A binder to this site on a Bacillus NTP pyrophosphohydrolase MazG-like domain-containing protein must cover a helical surface and an adjoining loop where acidic, basic and hydrophobic side chains lie close together. Each polar group it buries loses water and needs a partner in return. The structures and outcomes presented here are computed predictions, plausible but untested by experiment.

Target sequence: MKIQDMEQWVLDTCEREKWELNPATDMNKLIEELGEVSREIRRFHEGRQRPDEDDNLDKKEIIKEIGSEIGDVLFPLIKIANFYGLSLQDCFQIHKEKMEERYKVNPKNE

Starting antibody Fv: VH: QVQLVESGGGVVQPGRSLRLSCAASGFTFSDYTMHWVRQAPGKGLEWVAVITRFGTFISYIESVKGRFTISRDNSKNTLYLQMNSLRVEDTAVYYCALDRFLTIDPRFNWGQGTLVTVSS VL: DVVMTQSPLSLAVTLGQPASISCRSTQSVLNSEGKTYLNWFQQRPGQSPRRLIYKASNRDSGVPDRFSGSESGTDFTLKISRVEAEDVGLYYCMQDVKWPYTFGQGTKVEIK

Computed backbone of the complex, before any changes:
């Protein structure tokens, strides 16, 4: 799956479900999902963080959960970018050009 | 200016097929969910089908499922309705419509319509 | 399917007088964020429809301010404060939150 296909699916899902694009609301959701990524990373390296959780899960299962939470981060990012007329490719191209300016004295950029 | 122009209507016998086209101009076609809406002579509006911006979701009213196929070609700015196994009750003016509600500039625009008459 | 029921189906109004059209839905027309997705369309004789109101109360671009929309639960109202000759035609409510989208039966507005 190309990143463009993922973006198209997200935007069509918003159309289908009438999930509005609202940068403030979408940013709040993004912060929540970043917190979930952080929690799962802690579980992988440090084990259970709450006394009522069962720490019998295989680390492969925690890696799947990290992947799920990263996917949940991408959803609101795509919504925010689209509200401002940007694709994720646009956003990364802007970043890449900025980084290439920073490294002009390096004869091999890429 | 937003323009939607339907074509492909005509008079056909029951059981035959027609393909409607809706040519779009004056806007970025891939930003819009597209619809077909029909109006039987002397009757109200009836929504028929929808296709989202990138075609990943499609839905129909029950009475046309399995007979009608909505599609779009974003590279040609064109919406289609393939109508198979036509029935007398499919007789209507068919409108294409666009929908853009998830932006700061929401829109809902209609074409001029094309008449489909199914009669024996 | 969400059934939209309009009342009255026909309305005769003297020029310059107000008009009011009701629409009721059998189900909520709110999206997951609590926003209302109810539209009003006008169809003048021999013409394609045009949108007057979206999200129950927002006038579309170029729509005169004599048109207004309101909501109370699943009951919706289109008001024309002073009917003009060009307001003759059919008026439809439509919900656009639950598939399939559904229209009311239409209300015919006539002068006199």
């Amino acid at each position: 799956m190309k990143i463009q296909d993922m973006e198209q699916w997200v935007l069509d899902t918003c159309e289908r479900e009438k999930w509005e694009l609202n940068p403030a609301t979408d940013m709040n959701k993004l912060i929540e999902e970043l917190g979930e990524v952080s929690r799962e990373i802690r579980r992988f390296h440090e084990g259970r963080q709450r006394p009522d959780e069962d720490d019998n899960l295989d680390k492969k299962e925690i890696i799947k959960e990290i992947g799920s939470e990263i996917g949940d981060v991408l959803f609101p990012l795509i919504k925010i970018a689209n509200f401002y007329g940007l694709s994720l490719q646009d956003c990364f191209q802007i970043h890449k050009e900025k980084m290439e300016e920073r490294y002009k004295v390096n004869p091999k950029n890429e | 200016q937003v323009q939607l122009v339907e074509s492909g209507g005509g008079v056909v016998q029951p059981g035959r097929s027609l393909r409607l086209s809706c040519a779009a101009s004056g806007f970025t076609f891939s930003d819009y969910t597209m619809h077909w809406v029909r109006q039987a002579p002397g009757k109200g509006l009836e929504w028929v089908a929808v296709i989202t911006r990138f075609g990943t979701f499609i839905s129909y009213i029950e009475s046309v499922k399995g007979r009608f196929t909505i599609s779009r070609d974003n590279s040609k700015n064109t919406l289609y309705l393939q109508m198979n196994s036509l029935r007398v009750e499919d007789t209507a003016v068919y409108y294409c419509a666009l929908d853009r509600f998830l932006t700061i500039d929401p829109r809902f625009n209609w074409g001029q319509g094309t008449l489909v008459t199914v009669s024996s | 399917d969400v059934v939209m029921t309009q009342s009255p189906l026909s309305l005769a109004v003297t020029l310059g007088q107000p008009a009011s059209i009701s629409c009721r839905s059998t189900q909520s027309v709110l999206n997951s964020e609590g926003k209302t997705y109810l539209n009003w369309f006008q169809q003048r004789p021999g013409q394609s429809p045009r949108r007057l109101i979206y999200k129950a109360s927002n006038r579309d671009s170029g729509v005169p301010d004599r048109f207004s929309g309101s909501e109370s639960g699943t009951d919706f109202t289109l008001k024309i404060s002073r009917v003009e000759a060009e307001d003759v035609g059919l008026y439809y409510c439509m919900q656009d939150v639950k598939w399939p989208y559904t229209f009311g039966q239409g209300t015919k507005v006539e002068i006199k």

Numbering is sequential along each chain and follows no antibody scheme. Each design modifies the template, the best design so far, which is initially this Fv.

## Design 1: heavy-chain F54N + F101Y

The binder is changed by F54N + F101Y, and severe impairment of binding is predicted. In the template, heavy-chain F54 (CDR-H2) rests against target Q8, L11 and D12, and heavy-chain F101 (CDR-H3) against target E15 and K18. The new design cannot be placed reliably, and the two effects cannot be separated.

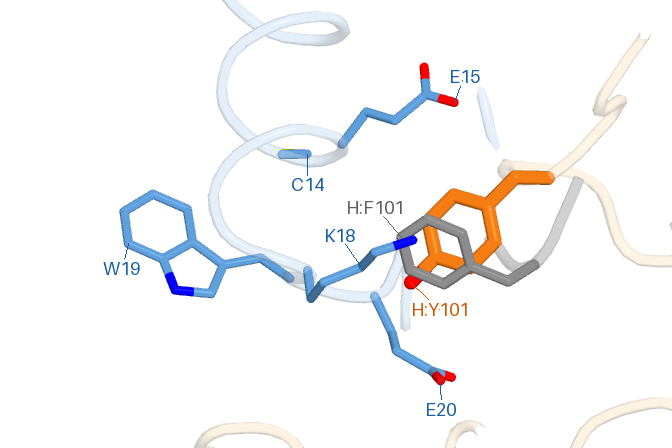
Heavy-chain F101Y (old side chain gray, new orange) beside target C14, E15, K18, W19 and E20 (blue). Throughout, dashed lines are the polar contacts of just the one model drawn; only those that persist from model to model count as bonds in the text.

## Design 2: heavy-chain T52K

In the presence of T52K, modelled binding appears greatly diminished. This CDR-H2 threonine packs against and hydrogen-bonds to target D12. Lysine offers a complementary charge, yet no dependable complex emerges, suggesting that it is too long for the space.

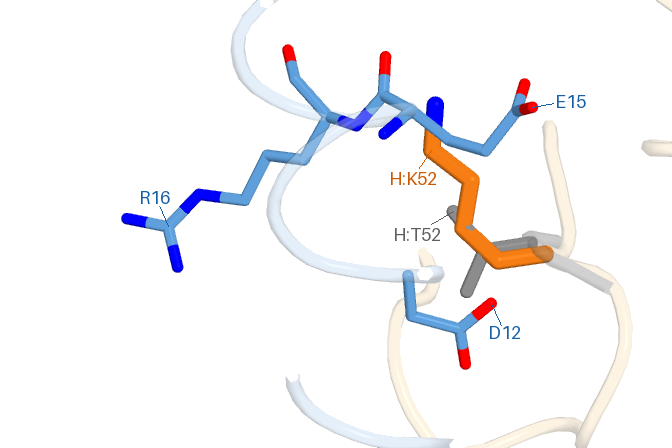
Heavy-chain T52K, laid onto the template's pose, with target D12, E15 and R16.

## Design 3: light-chain Y37D

Relative to the template, Y37D is predicted to bind worse. The CDR-L1 tyrosine lies against target K18 and E20, hydrogen-bonding to the latter. Aspartate gives up these contacts and sets a negative charge near E20, probably repelling it.

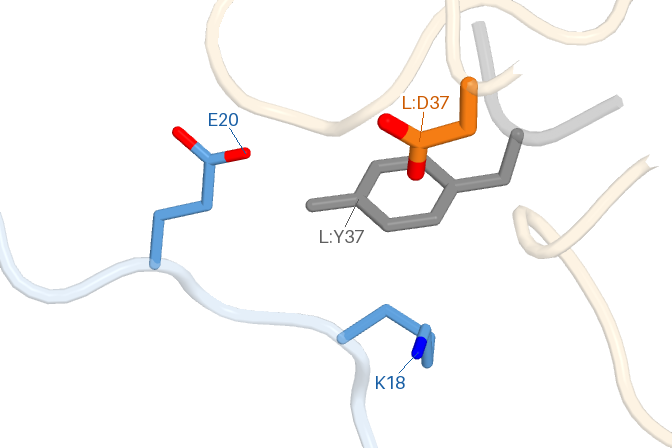
Light-chain Y37D with target K18 and E20.

## Design 4: heavy-chain T33Y + T52R

The binder receives T33Y + T52R, and a large predicted impairment follows. The original threonines, in CDR-H1 and CDR-H2, hydrogen-bond to target E15 and D12, respectively. No trustworthy pose results, perhaps because larger side chains crowd the helix.

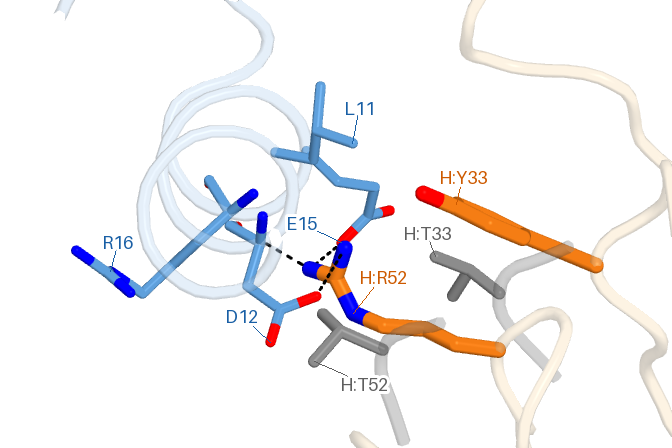
Heavy-chain T33Y + T52R with target L11, D12, E15 and R16.

## Design 5: heavy-chain F54Y + F57E

With F54Y + F57E, computed binding appears diminished. Heavy-chain Y54 retains the ring's packing, and E57 forms a salt bridge with target R16, where phenylalanine only packed. However, heavy-chain residues 53 to 55 lose their backbone hydrogen bonds to target D12. The new glutamate also contacts D12, and the neighbouring acids may unsettle the loop.

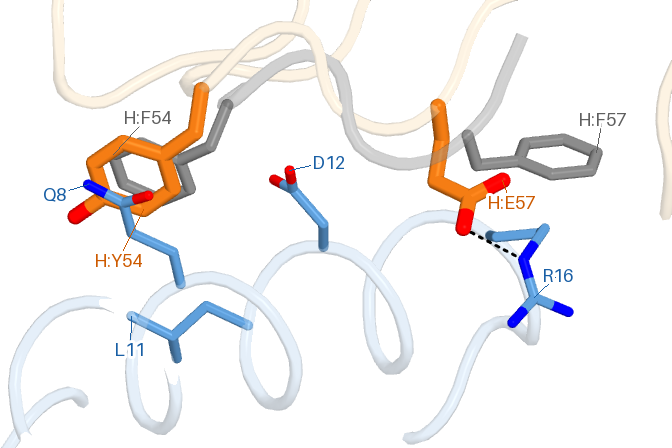
Heavy-chain F54Y + F57E with target Q8, L11, D12 and R16.

## Design 6: heavy-chain D99N

Compared with the template, D99N is expected to bind better, and it is carried forward. This CDR-H3 position only grazes the target, at K18 before and E15 afterwards, so its own contacts explain little. Removing a negative charge near an acidic surface may help. Elsewhere, heavy-chain F57 gains packing against target D12 and T13, although some contacts with target E20 disappear.

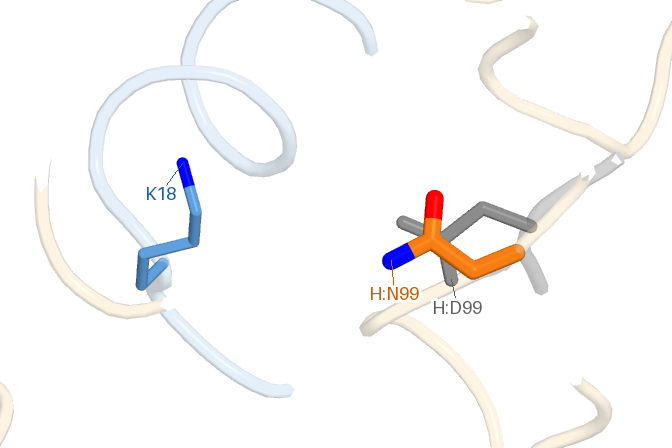
Heavy-chain D99N with target K18.

## Design 7: heavy-chain T56V

The binder is changed by T56V, with a predicted enhancement that makes this design the template. Valine forfeits the CDR-H2 threonine's side-chain hydrogen bond to target D12 but keeps the backbone bond and extends its packing to target Q8 and W9. A methyl group plausibly suits the tryptophan's surface better than a hydroxyl does.

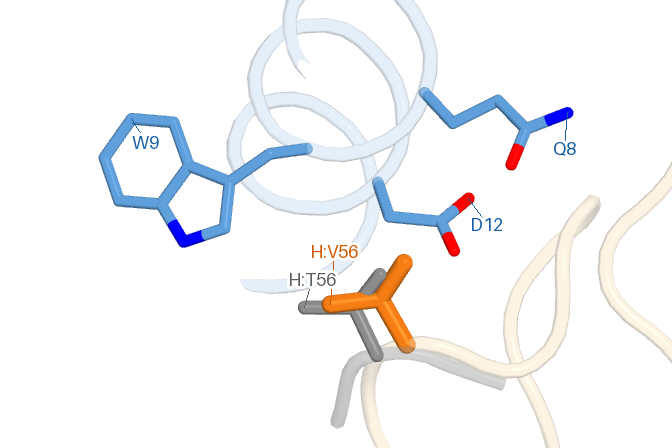
Heavy-chain T56V with target Q8, W9 and D12.

## Design 8: heavy-chain T103A

In the presence of T103A, modelled binding appears essentially unaffected, and the template stands. The CDR-H3 threonine merely brushes target L21, and alanine is similarly peripheral to target E20 and L21, so there seems little to lose.

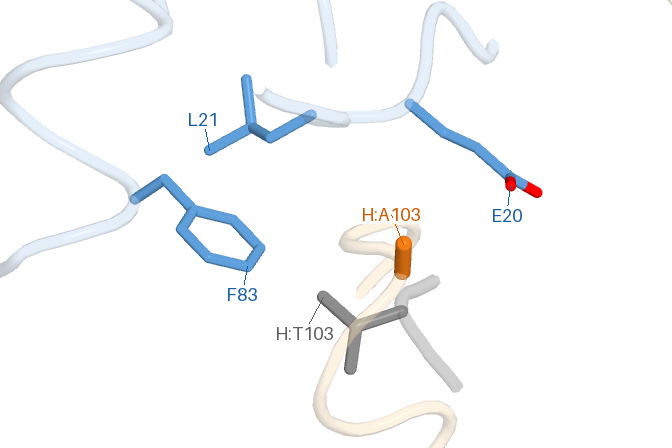
Heavy-chain T103A with target E20, L21 and F83.

## Design 9: heavy-chain F101Y + light-chain N31Y

Relative to the template, F101Y + N31Y is predicted to bind far worse. The heavy-chain ring shifts from target E15 to K18. In CDR-L1, light-chain N31 hydrogen-bonds to the target backbone at K18, whereas tyrosine bonds at E17 and packs against both residues. Light-chain S32 and Y37 lose hydrogen bonds to target W19 and E20, suggesting that added bulk displaces the loop.

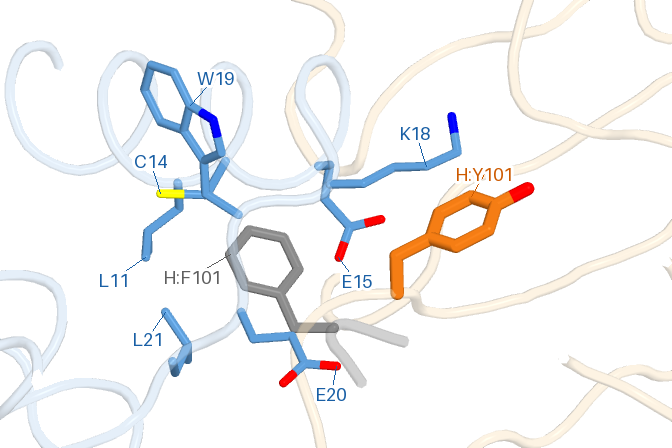
Heavy-chain F101Y with target residues including E15 and K18.

## Design 10: heavy-chain F101R

The binder receives F101R, with no net effect expected on binding, and the template is retained. Phenylalanine's packing against target E15 gives way to arginine's against target K18, apparently an even exchange.

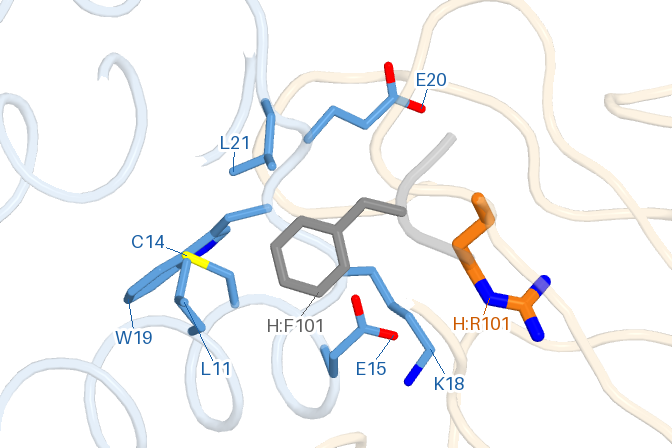
Heavy-chain F101R with target residues including E15 and K18.

## Design 11: heavy-chain F54L + V56I

With F54L + V56I, computed binding appears sharply diminished. Leucine packs against target D5 and Q8 instead of Q8, L11 and D12. Isoleucine keeps only target W9, losing valine's backbone hydrogen bond to D12. Both replacements remain hydrophobic, so altered shape probably shifts CDR-H2 along the helix.

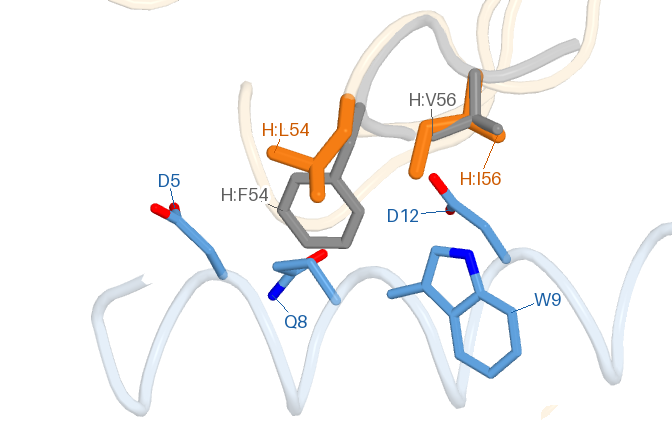
Heavy-chain F54L + V56I, the old binder laid onto the new pose, with target D5, Q8, W9 and D12.

## Design 12: heavy-chain L102Q + light-chain Y37F

Against the template, L102Q + Y37F is predicted to bind better, and both replacements are kept. Where the CDR-H3 leucine simply rests on target E20, glutamine packs against E20 and L21 and hydrogen-bonds to the target backbone at W19 and L21. Light-chain F37 stays against target K18 but releases E20, which also loses its salt bridge to light-chain K35 and gains hydrogen bonds from heavy-chain T103. Satisfying the target loop's backbone may be the advantage, although neither replacement is tested alone.

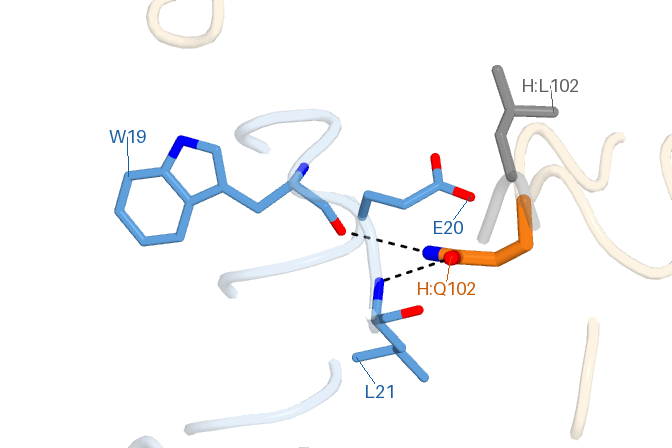
Heavy-chain L102Q with target W19, E20 and L21.

## Design 13: light-chain F37N

The binder is changed by F37N, and predicted binding is impaired. Asparagine scarcely reaches target K18, whose long aliphatic chain likely favours the broad ring. Heavy-chain F101 and Q102 also lose some packing.

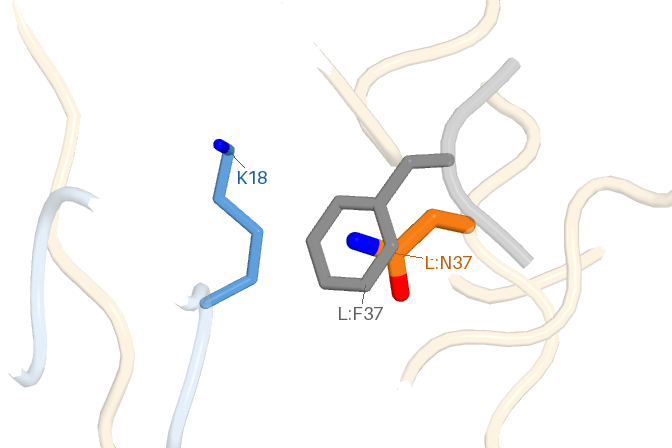
Light-chain F37N with target K18.

## Design 14: heavy-chain F54K + F101E

In the presence of F54K + F101E, modelled binding appears greatly diminished. Charges replace two rings, one covering target Q8, L11 and D12, the other target E15, K18 and W19. Lost packing and the cost of burying charge are plausible causes, but the complex is too uncertain to interpret.

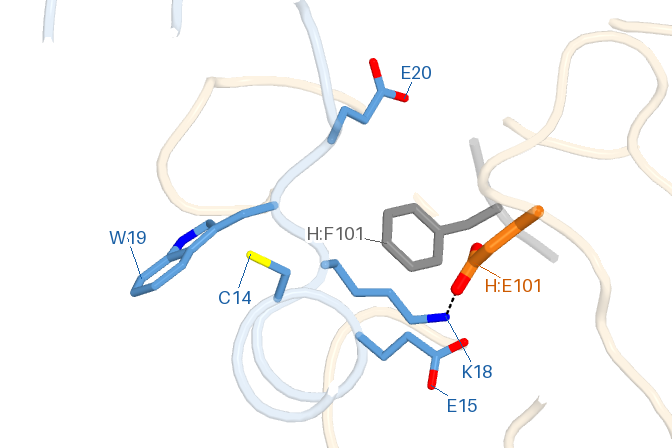
Heavy-chain F101E with target C14, E15, K18, W19 and E20.

## The resulting interface

Design 12 is the best overall, carrying heavy-chain T56V + D99N + L102Q and light-chain Y37F. It is predicted to bind far better than the starting Fv, through a confidently modelled interface.

Final sequence: VH: QVQLVESGGGVVQPGRSLRLSCAASGFTFSDYTMHWVRQAPGKGLEWVAVITRFGVFISYIESVKGRFTISRDNSKNTLYLQMNSLRVEDTAVYYCALNRFQTIDPRFNWGQGTLVTVSS VL: DVVMTQSPLSLAVTLGQPASISCRSTQSVLNSEGKTFLNWFQQRPGQSPRRLIYKASNRDSGVPDRFSGSESGTDFTLKISRVEAEDVGLYYCMQDVKWPYTFGQGTKVEIK

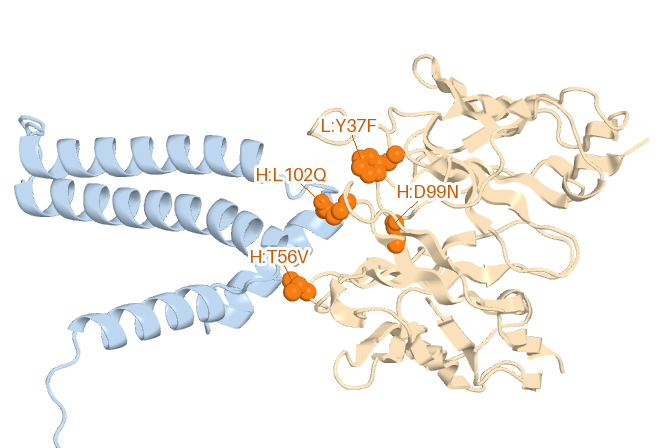
The final complex, target pale blue and binder pale orange, with side chains that differ from the start as orange spheres.

On the helix, the predictions favour a CDR-H2 backbone hydrogen-bonded to target D12, supported by small polar side chains at heavy-chain 33 and 52, valine at 56 and phenylalanines at 54 and 57. The evidence for 33, 54 and 57 comes only from paired replacements.

Around the target loop, they favour a neutral amide at heavy-chain 99, and glutamine at heavy-chain 102 together with phenylalanine at light-chain 37, while light-chain N31, D96 and Y101 supply polar partners for target K18. Heavy-chain 101 tolerates arginine and 103 alanine, at least before glutamine occupies 102. The predictions disfavour long basic side chains at heavy-chain 52, small polar or acidic ones at light-chain 37, and replacements that gain a new contact at the expense of the backbone hydrogen bonds to target D12.